# Mutating a minibinder against a DUF1659 protein

The target was a DUF1659 domain-containing protein from Romboutsia.

Target sequence: MAVTVLNNPAGLRLKFDLGKDDLTGKTKVKSKTFSNVKYNASNEDVYEVASAIESLQEYPVLEVAKIDNTTLA

Starting binder: DDIDDDDDDDDDDDFDEDDIAQLIAQLKRKKKKLKKAKGKGPDPEELEKLIKKLKILLRKWDLIFDTDSSKFMKVAKELLRLAEDIYNAQLL

The predicted pose of the binder on its target:
């Protein structure tokens, strides 16, 4: 039986550094995932857009991830 | 506070429109602050960095996202034009 591969839209996940909690010593982190990233968008373009988003808000970005989504049927 | 409560709060899912709306709101806040601070606004280096980042967004957002970005792009263009106007005025 043949397997069909479908490349769904990807996600762009940013993890933001909300600062260190001086009482616990743990870094507070918030993640946001932007949907509808083209599956074939280049990593370079995705990263540059993420960097620009970082510049538009107050918190540094700790991680940029492109989350690919593949359906097999 | 629920926002500080943590990582599995509304961070991923059904509010993709909310994330873009939040970016639009942040752009509008920067635009408002920039209009208000015309005489004592950011130094030219800060304006130049902002201009550069806005140009990257305007050029590459539609290359990587497959969504309707027209409202976001409109606000980004308005902020870019305002930043350029202020930057150029500082050259005089």
């Amino acid at each position: 039986m043949a397997v069909t591969v479908l490349n769904n839209p990807a996600g762009l996940r940013l993890k933001f550094d909300l600062g260190k909690d001086d009482l616990t010593g743990k870094t507070k982190v918030k993640s946001k995932t932007f949907s509808n990233v083209k599956y074939n968008a280049s990593n370079e373009d995705v990263y540059e857009v993420a960097s620009a988003i970082e510049s538009l808000q107050e918190y540094p970005v700790l991680e940029v991830a492109k989350i690919d989504n593949t359906t097999l049927a | 506070d629920d926002i500080d409560d943590d990582d599995d709060d509304d961070d991923d899912d059904d509010f993709d429109e909310d994330d873009i709306a939040q970016l639009i709101a942040q752009l509008k806040r920067k635009k408002k602050k920039l209009k208000k601070a015309k005489g004592k606004g950011p130094d030219p280096e800060e304006l130049e960095k902002l201009i550069k980042k806005l140009k990257i967004l305007l050029r590459k957002w539609d290359l990587i996202f497959d969504t309707d970005s027209s409202k976001f792009m409109k606000v980004a263009k308005e902020l870019l034009r305002l930043a350029e106007d202020i930057y150029n005025a500082q050259l005089l």

All structures and binding changes were computed predictions, not measurements.

## Gln26→Leu/Lys33→Arg/Ile64→Val

In the binder's first helix, Gln26 touched target Gln57 and Lys33 had no steady partner. Ile64, ending the second helix, met target Ala41, Asp45, Val46 and Val49. Relative to the starting design, predicted binding improved. The pose shifted, and the smaller Val64 lost Ala41 but kept the rest, including a backbone hydrogen bond to target Lys38. The contacts did not explain the gain. This mutant became the parent.

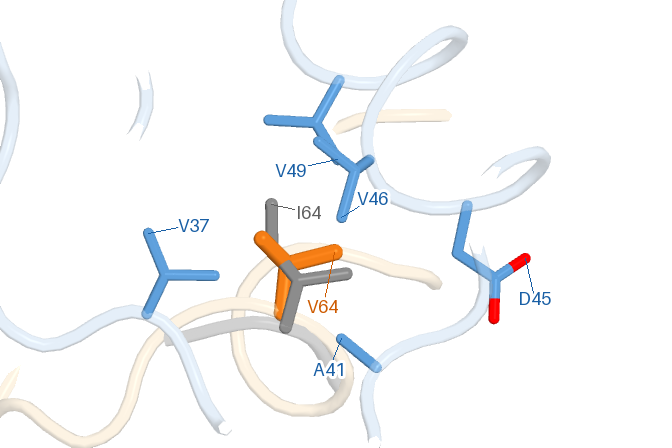
Ile64→Val, old side chain gray and new orange, with target Val37, Ala41, Asp45, Val46 and Val49 in blue. Here and below, any dashes link polar atoms that lie close in one sampled model; the text counts only contacts that most of the models share.

## Lys30→Met/Lys53→Pro

First-helix Lys30 lay against target Leu56; second-helix Lys53 hydrogen-bonded to target Ser51 and touched Ala52 and Ser55. The model suggested that this pair might render the binder more potent. In a shifted pose, Met30 kept Leu56, while Pro53 traded Ser51 for Leu56, perhaps because a compact nonpolar ring suited that patch. Both mutations were carried forward.

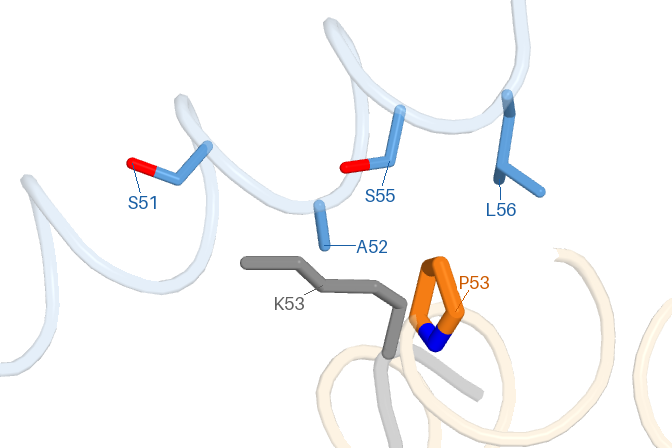
Lys53→Pro beside target Ser51, Ala52, Ser55 and Leu56.

## Phe15→Tyr/Trp61→Ala/Val64→Tyr/Phe65→Glu

Binder Phe15 grazed target Thr33, and Trp61 had no steady partner. Val64 met target Asp45, Val46 and Val49, while loop residue Phe65 covered target Phe34 and Val37. Against the target, these mutations made for a far worse predicted binder. It could not be placed reliably; crowding at position 64 and charge at 65 were plausible causes.

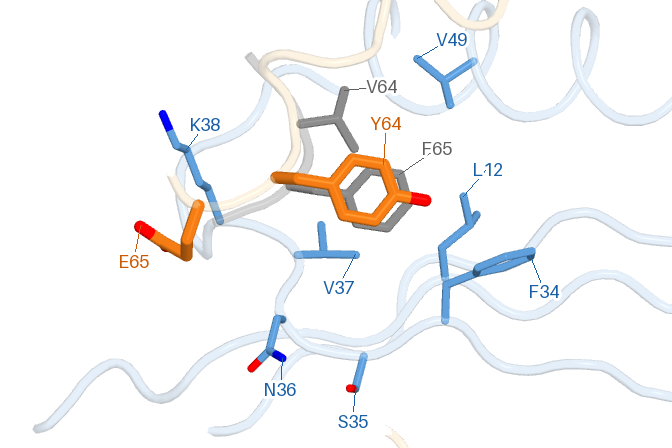
Val64→Tyr/Phe65→Glu laid onto the parent's pose, near target Phe34, Val37 and Val49.

## Asp19→Asn/Leu57→Lys

First-helix Asp19 touched target Lys32 and Phe34 and hydrogen-bonded to Thr33's backbone; second-helix Leu57 rested on target Val49 and Ala52. Relative to the parent, predicted binding deteriorated sharply. No dependable pose emerged, possibly because Lys57 brought charge to a nonpolar surface.

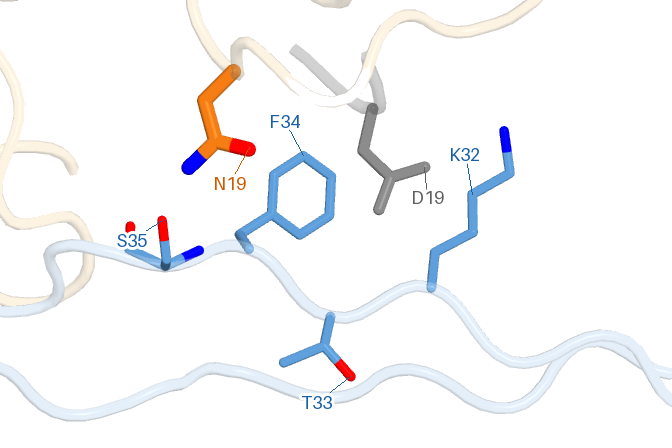
Asp19→Asn with target Lys32, Thr33, Phe34 and Ser35.

## Ile20→Asp/Leu23→Ile/Leu54→His/Leu63→Gln

The binder's helical Ile20, Leu23 and Leu54 met target Phe34, Ile53 and Leu56, respectively; Leu63 skimmed target Asp45. The mutations were predicted to render the binder far less potent. The pose moved, Asp20 lost contact, Ile23 switched to Phe34, and His54 and Gln63 made only glancing contacts. Lost hydrophobic coverage probably contributed.

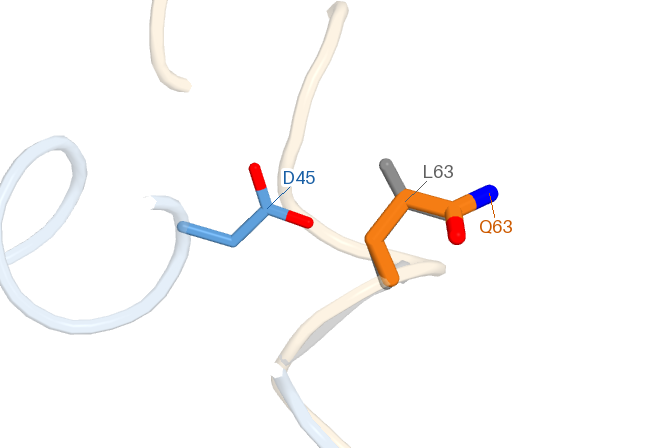
Leu63→Gln near target Asp45.

## Asp19→Val/Leu27→Asp/Lys60→Asp/Phe65→Leu

Second-helix Lys60 formed salt bridges with target Asp45 and Glu48. Binder Asp19 and Phe65 shared target Phe34, and Leu27 brushed target Leu56. The set made for a much worse binder in the model. In a shifted pose, Val19 kept only Phe34, Leu65 kept only target Val37, and Asp27 had no steady partner. Asp60 sat near Glu48, suggesting that repulsion had replaced attraction.

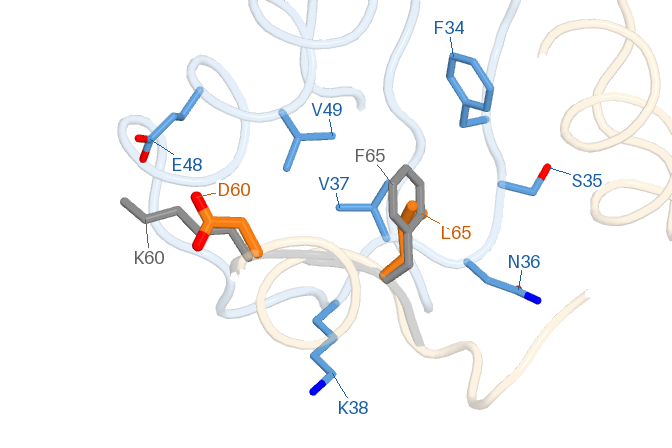
Phe65→Leu/Lys60→Asp with target Phe34, Val37, Glu48 and Val49.

## Leu54→Asn/Phe65→His

Binder Leu54 leaned on target Leu56, and Phe65 on target Phe34 and Val37. Computed binding fell far below the parent's. Both replacements only grazed those partners. Binder Phe15 and Trp61 picked up Phe34, but apparently could not offset the switch to polar side chains.

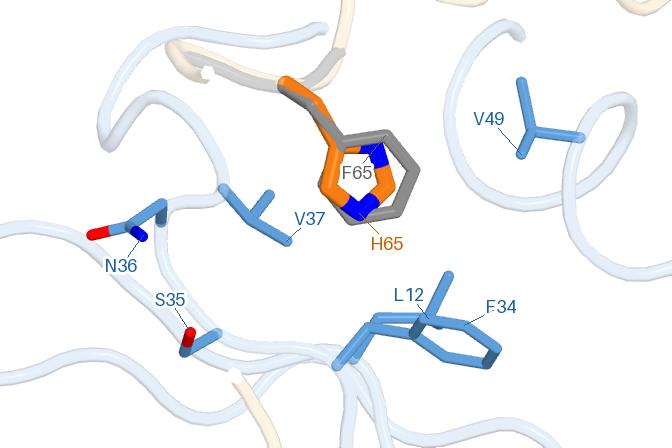
Phe65→His among target Leu12, Phe34, Val37 and Val49.

## Leu26→Tyr/Val64→Glu/Phe65→Leu

Binder Leu26 skimmed target Leu56 and Gln57, while Val64 and Phe65 covered the target patch containing Phe34, Val37, Val46 and Val49. The prediction was that these mutations might render the binder less potent. It docked differently, with Glu64 at target Glu58, Leu65 on target Leu56 and Tyr26 unengaged. The original patch may have accommodated glutamate poorly.

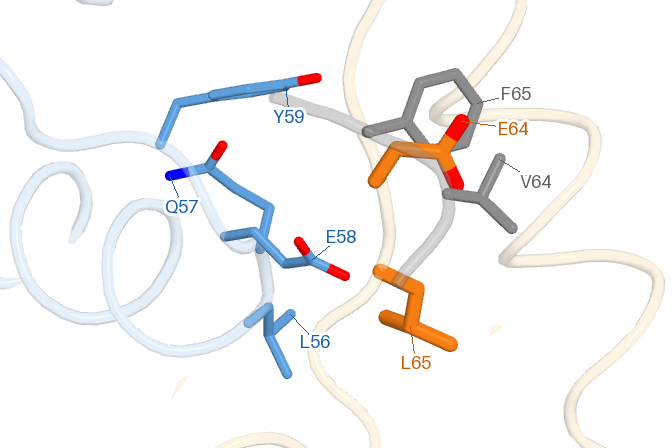
Val64→Glu/Phe65→Leu near target Leu56, Gln57, Glu58 and Tyr59, with the parent laid onto the new pose.

## Ile20→Thr/Leu63→Ile/Asp66→Gly

Binder Ile20 touched target Phe34, and Leu63 grazed target Asp45. Loop residue Asp66 met target Lys38 and hydrogen-bonded, backbone to backbone, with Asn36. Against the target, the mutations made for an essentially unchanged predicted binder. Thr20 loosened from Phe34 while Ile63 settled against Asp45. Gly66 kept the backbone bond, suggesting that the aspartate side chain was dispensable. The parent was retained.

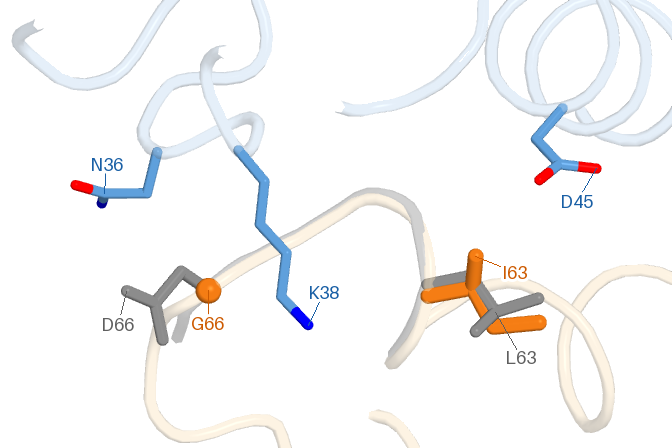
Asp66→Gly/Leu63→Ile with target Asn36, Lys38 and Asp45.

## Asp14→Glu/Asp16→Val/Pro53→Lys/Lys60→Leu

In the binder's opening loop, Asp14 was unengaged, while Asp16 touched target Phe34 and Ser35 and hydrogen-bonded to Asn36. Pro53 met target Ala52, Ser55 and Leu56; Lys60 bridged target Asp45 and Glu48. Relative to the parent, modelled binding deteriorated. Val16 disengaged, Lys53 exchanged Leu56 for target Ser51, and Leu60 touched both acids without pairing their charges. The lost polar interactions may have mattered.

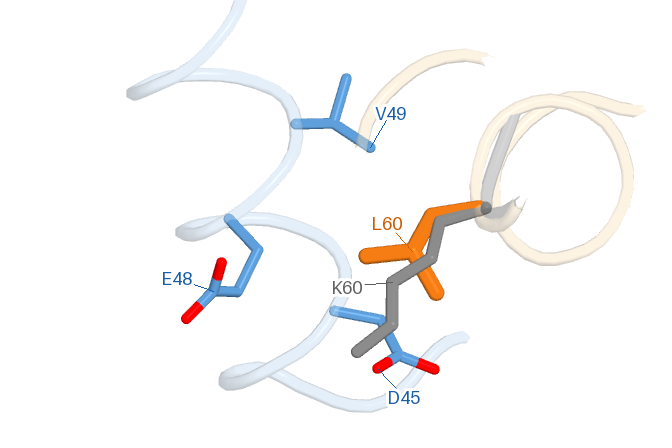
Lys60→Leu beside target Asp45, Glu48 and Val49.

## Leu27→Phe/Phe65→Glu

Binder Leu27 lightly touched target Leu56, and Phe65 covered target Phe34 and Val37. The pair was expected to render the binder less potent. Phe27 engaged Leu56, but Glu65 only brushed target Asn36 and Lys38. Losing the loop's aromatic ring probably outweighed the added packing.

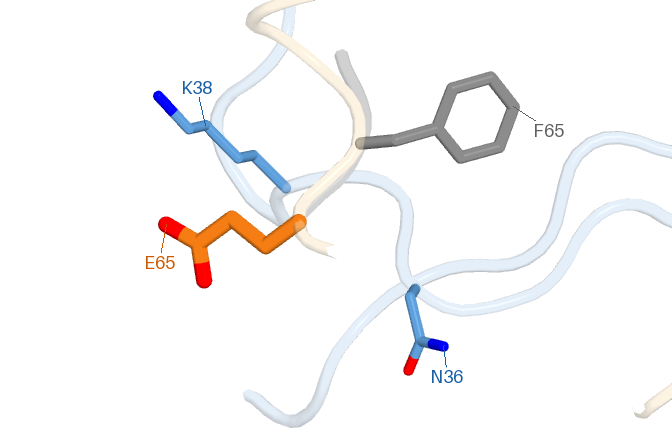
Phe65→Glu near target Asn36 and Lys38, with the parent laid onto the new pose.

## Phe15→Val/Lys60→Arg/Asp62→Leu/Asp66→Leu

Binder Phe15 grazed target Thr33, and Lys60 paired with target Asp45 and Glu48. The backbones of Asp62 and Asp66 bonded to target Lys38 and Asn36, respectively. The combination made for a worse predicted binder. Both backbone bonds survived and Leu66 reached target Pro9, but Val15 disengaged and Arg60 bridged only Glu48. Losing Asp45 was one possible cause.

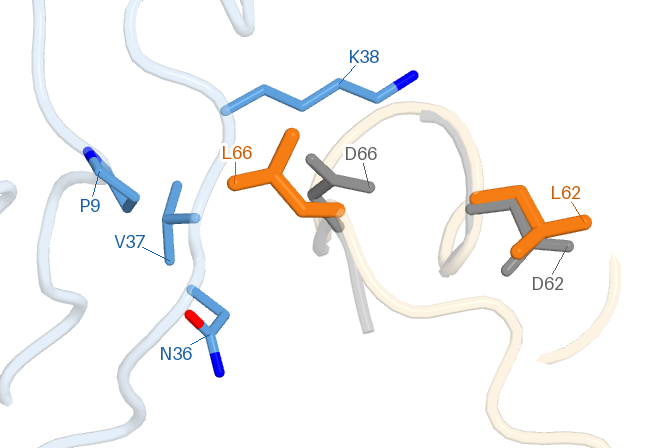
Asp66→Leu/Asp62→Leu with target Pro9, Asn36, Val37 and Lys38.

## Lys60→Asn/Phe65→Arg

Binder Lys60 held target Asp45 and Glu48, while Phe65 lay on target Phe34 and Val37. Predicted binding deteriorated greatly from the parent's. Asn60 touched only target Val49, and Arg65 found no stable partner. Removing salt bridges and aromatic packing together likely explained the drop.

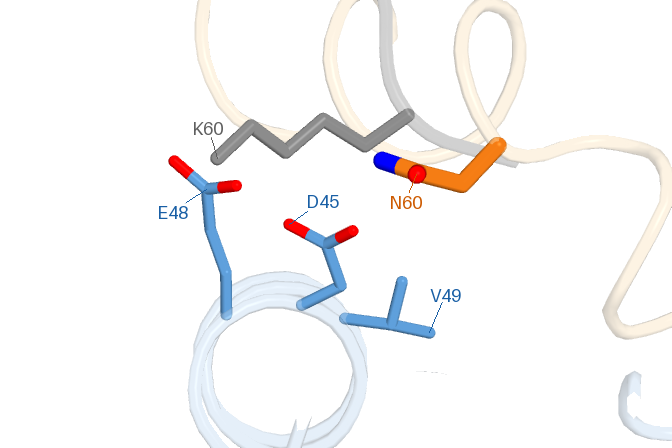
Lys60→Asn with target Asp45, Glu48 and Val49.

## Leu27→Tyr/Leu57→Asp/Asp62→Arg/Phe65→Trp

Binder Leu27 skimmed target Leu56, and Leu57 met target Val49 and Ala52. Asp62 bonded to target Lys38, and Phe65 covered target Phe34 and Val37. The model indicated that these mutations might render the binder far less potent. Its placement was uncertain. As with lysine earlier, charge at position 57 was a suspect, though tryptophan's bulk could also have interfered.

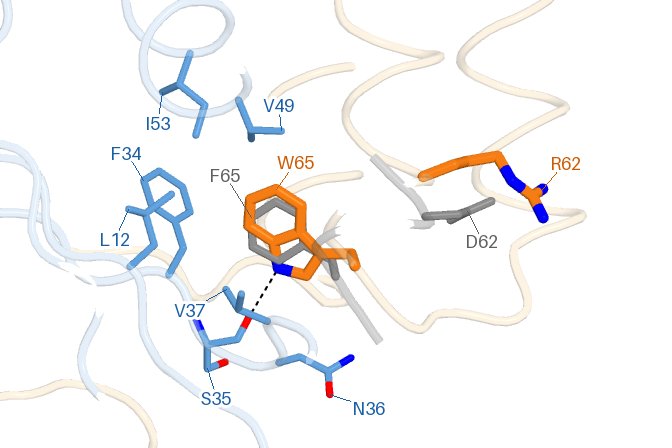
Phe65→Trp/Asp62→Arg with target Leu12, Phe34, Val37, Val49 and Ile53.

## Asp19→Ile/Met30→Lys/Lys31→Arg/Leu58→Ile

Binder Asp19 lay along the target strand from Lys32 to Phe34, and Met30 touched target Leu56; binder Lys31 and Leu58 lacked steady contacts. Against the target, the set made for a better predicted binder. Ile19 packed along all three strand residues, and the restored Lys30 added a hydrogen bond to Leu56's backbone. Either could have helped, while Arg31 and Ile58 stayed unengaged. This mutant became the parent.

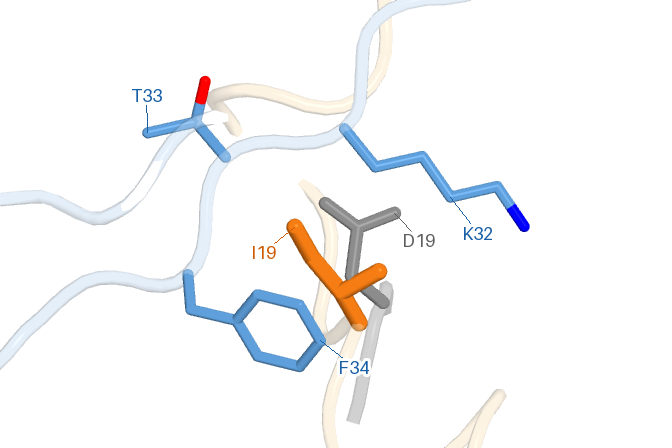
Asp19→Ile against target Lys32, Thr33 and Phe34.

## Lys49→Gly/Ile56→Met

In the binder's second helix, Lys49 grazed target Ser55, and Ile56 touched target Glu48 and Ala52. Predicted binding persisted about unchanged. Both replacements kept those contacts, suggesting some tolerance here. Neither was carried forward.

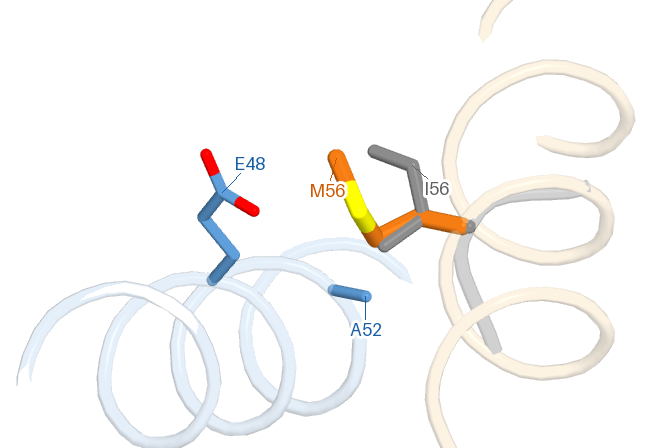
Ile56→Met beside target Glu48 and Ala52.

## Ile20→Tyr/Glu46→Ile/Asp66→Tyr

Binder Ile20 touched target Phe34, second-helix Glu46 had no steady partner, and Asp66 met target Asn36 and Lys38. The mutations were predicted to render the binder more potent. Tyr20 kept Phe34 and hydrogen-bonded to target Ser35's backbone. Tyr66 retained its backbone bond and spread over target Pro9, Asn36, Val37 and Lys38. Ile46 remained unengaged, so the tyrosines seemed the likelier contributors. All three were kept.

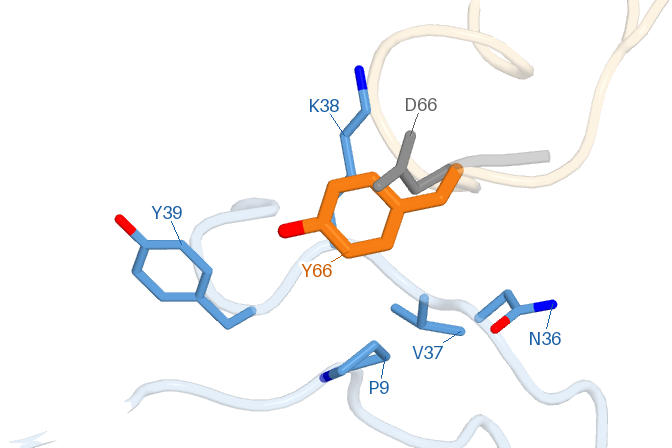
Asp66→Tyr with target Pro9, Asn36, Val37, Lys38 and Tyr39.

## The final design and what the predictions favored

That last mutant was the best overall, with a confidently modelled interface and far better predicted binding than the start.

Final binder: DDIDDDDDDDDDDDFDEDIYAQLIALLKRKRKRLKKAKGKGPDPEILEKLIKPLKILIRKWDLVFYTDSSKFMKVAKELLRLAEDIYNAQLL

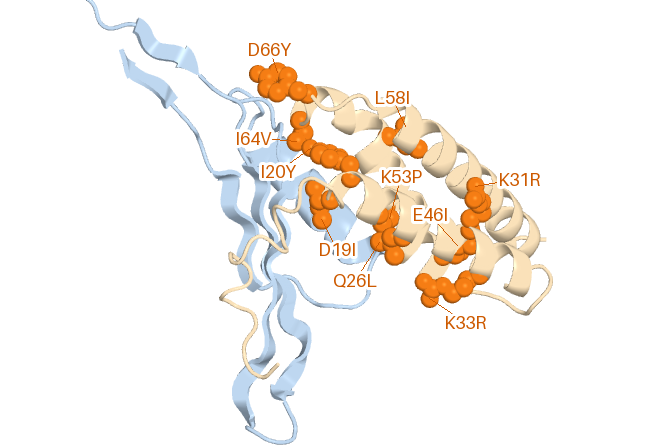
The final complex, target pale blue and binder pale orange, with side chains that differ from the start as orange spheres.

Because mutations always came in groups, preferences at single positions remained inferences. The predictions favored a nonpolar binder core of Leu57, a compact Val64 and an aromatic Phe65, covering target Phe34, Val37, Val46, Val49 and Ala52. Beside it, they favored binder Lys60 bridging target Asp45 and Glu48, and backbone hydrogen bonds from positions 62, 64 and 66 to target Lys38 and Asn36.

Around that core, the best design placed Ile19 and Tyr20 over target Phe34, Pro53 and Lys30 at target Leu56, and Tyr66 near target Pro9. The predictions disfavored charge at binder positions 57 and 64, polar residues at 54, and every mutant that replaced Lys60 or Phe65.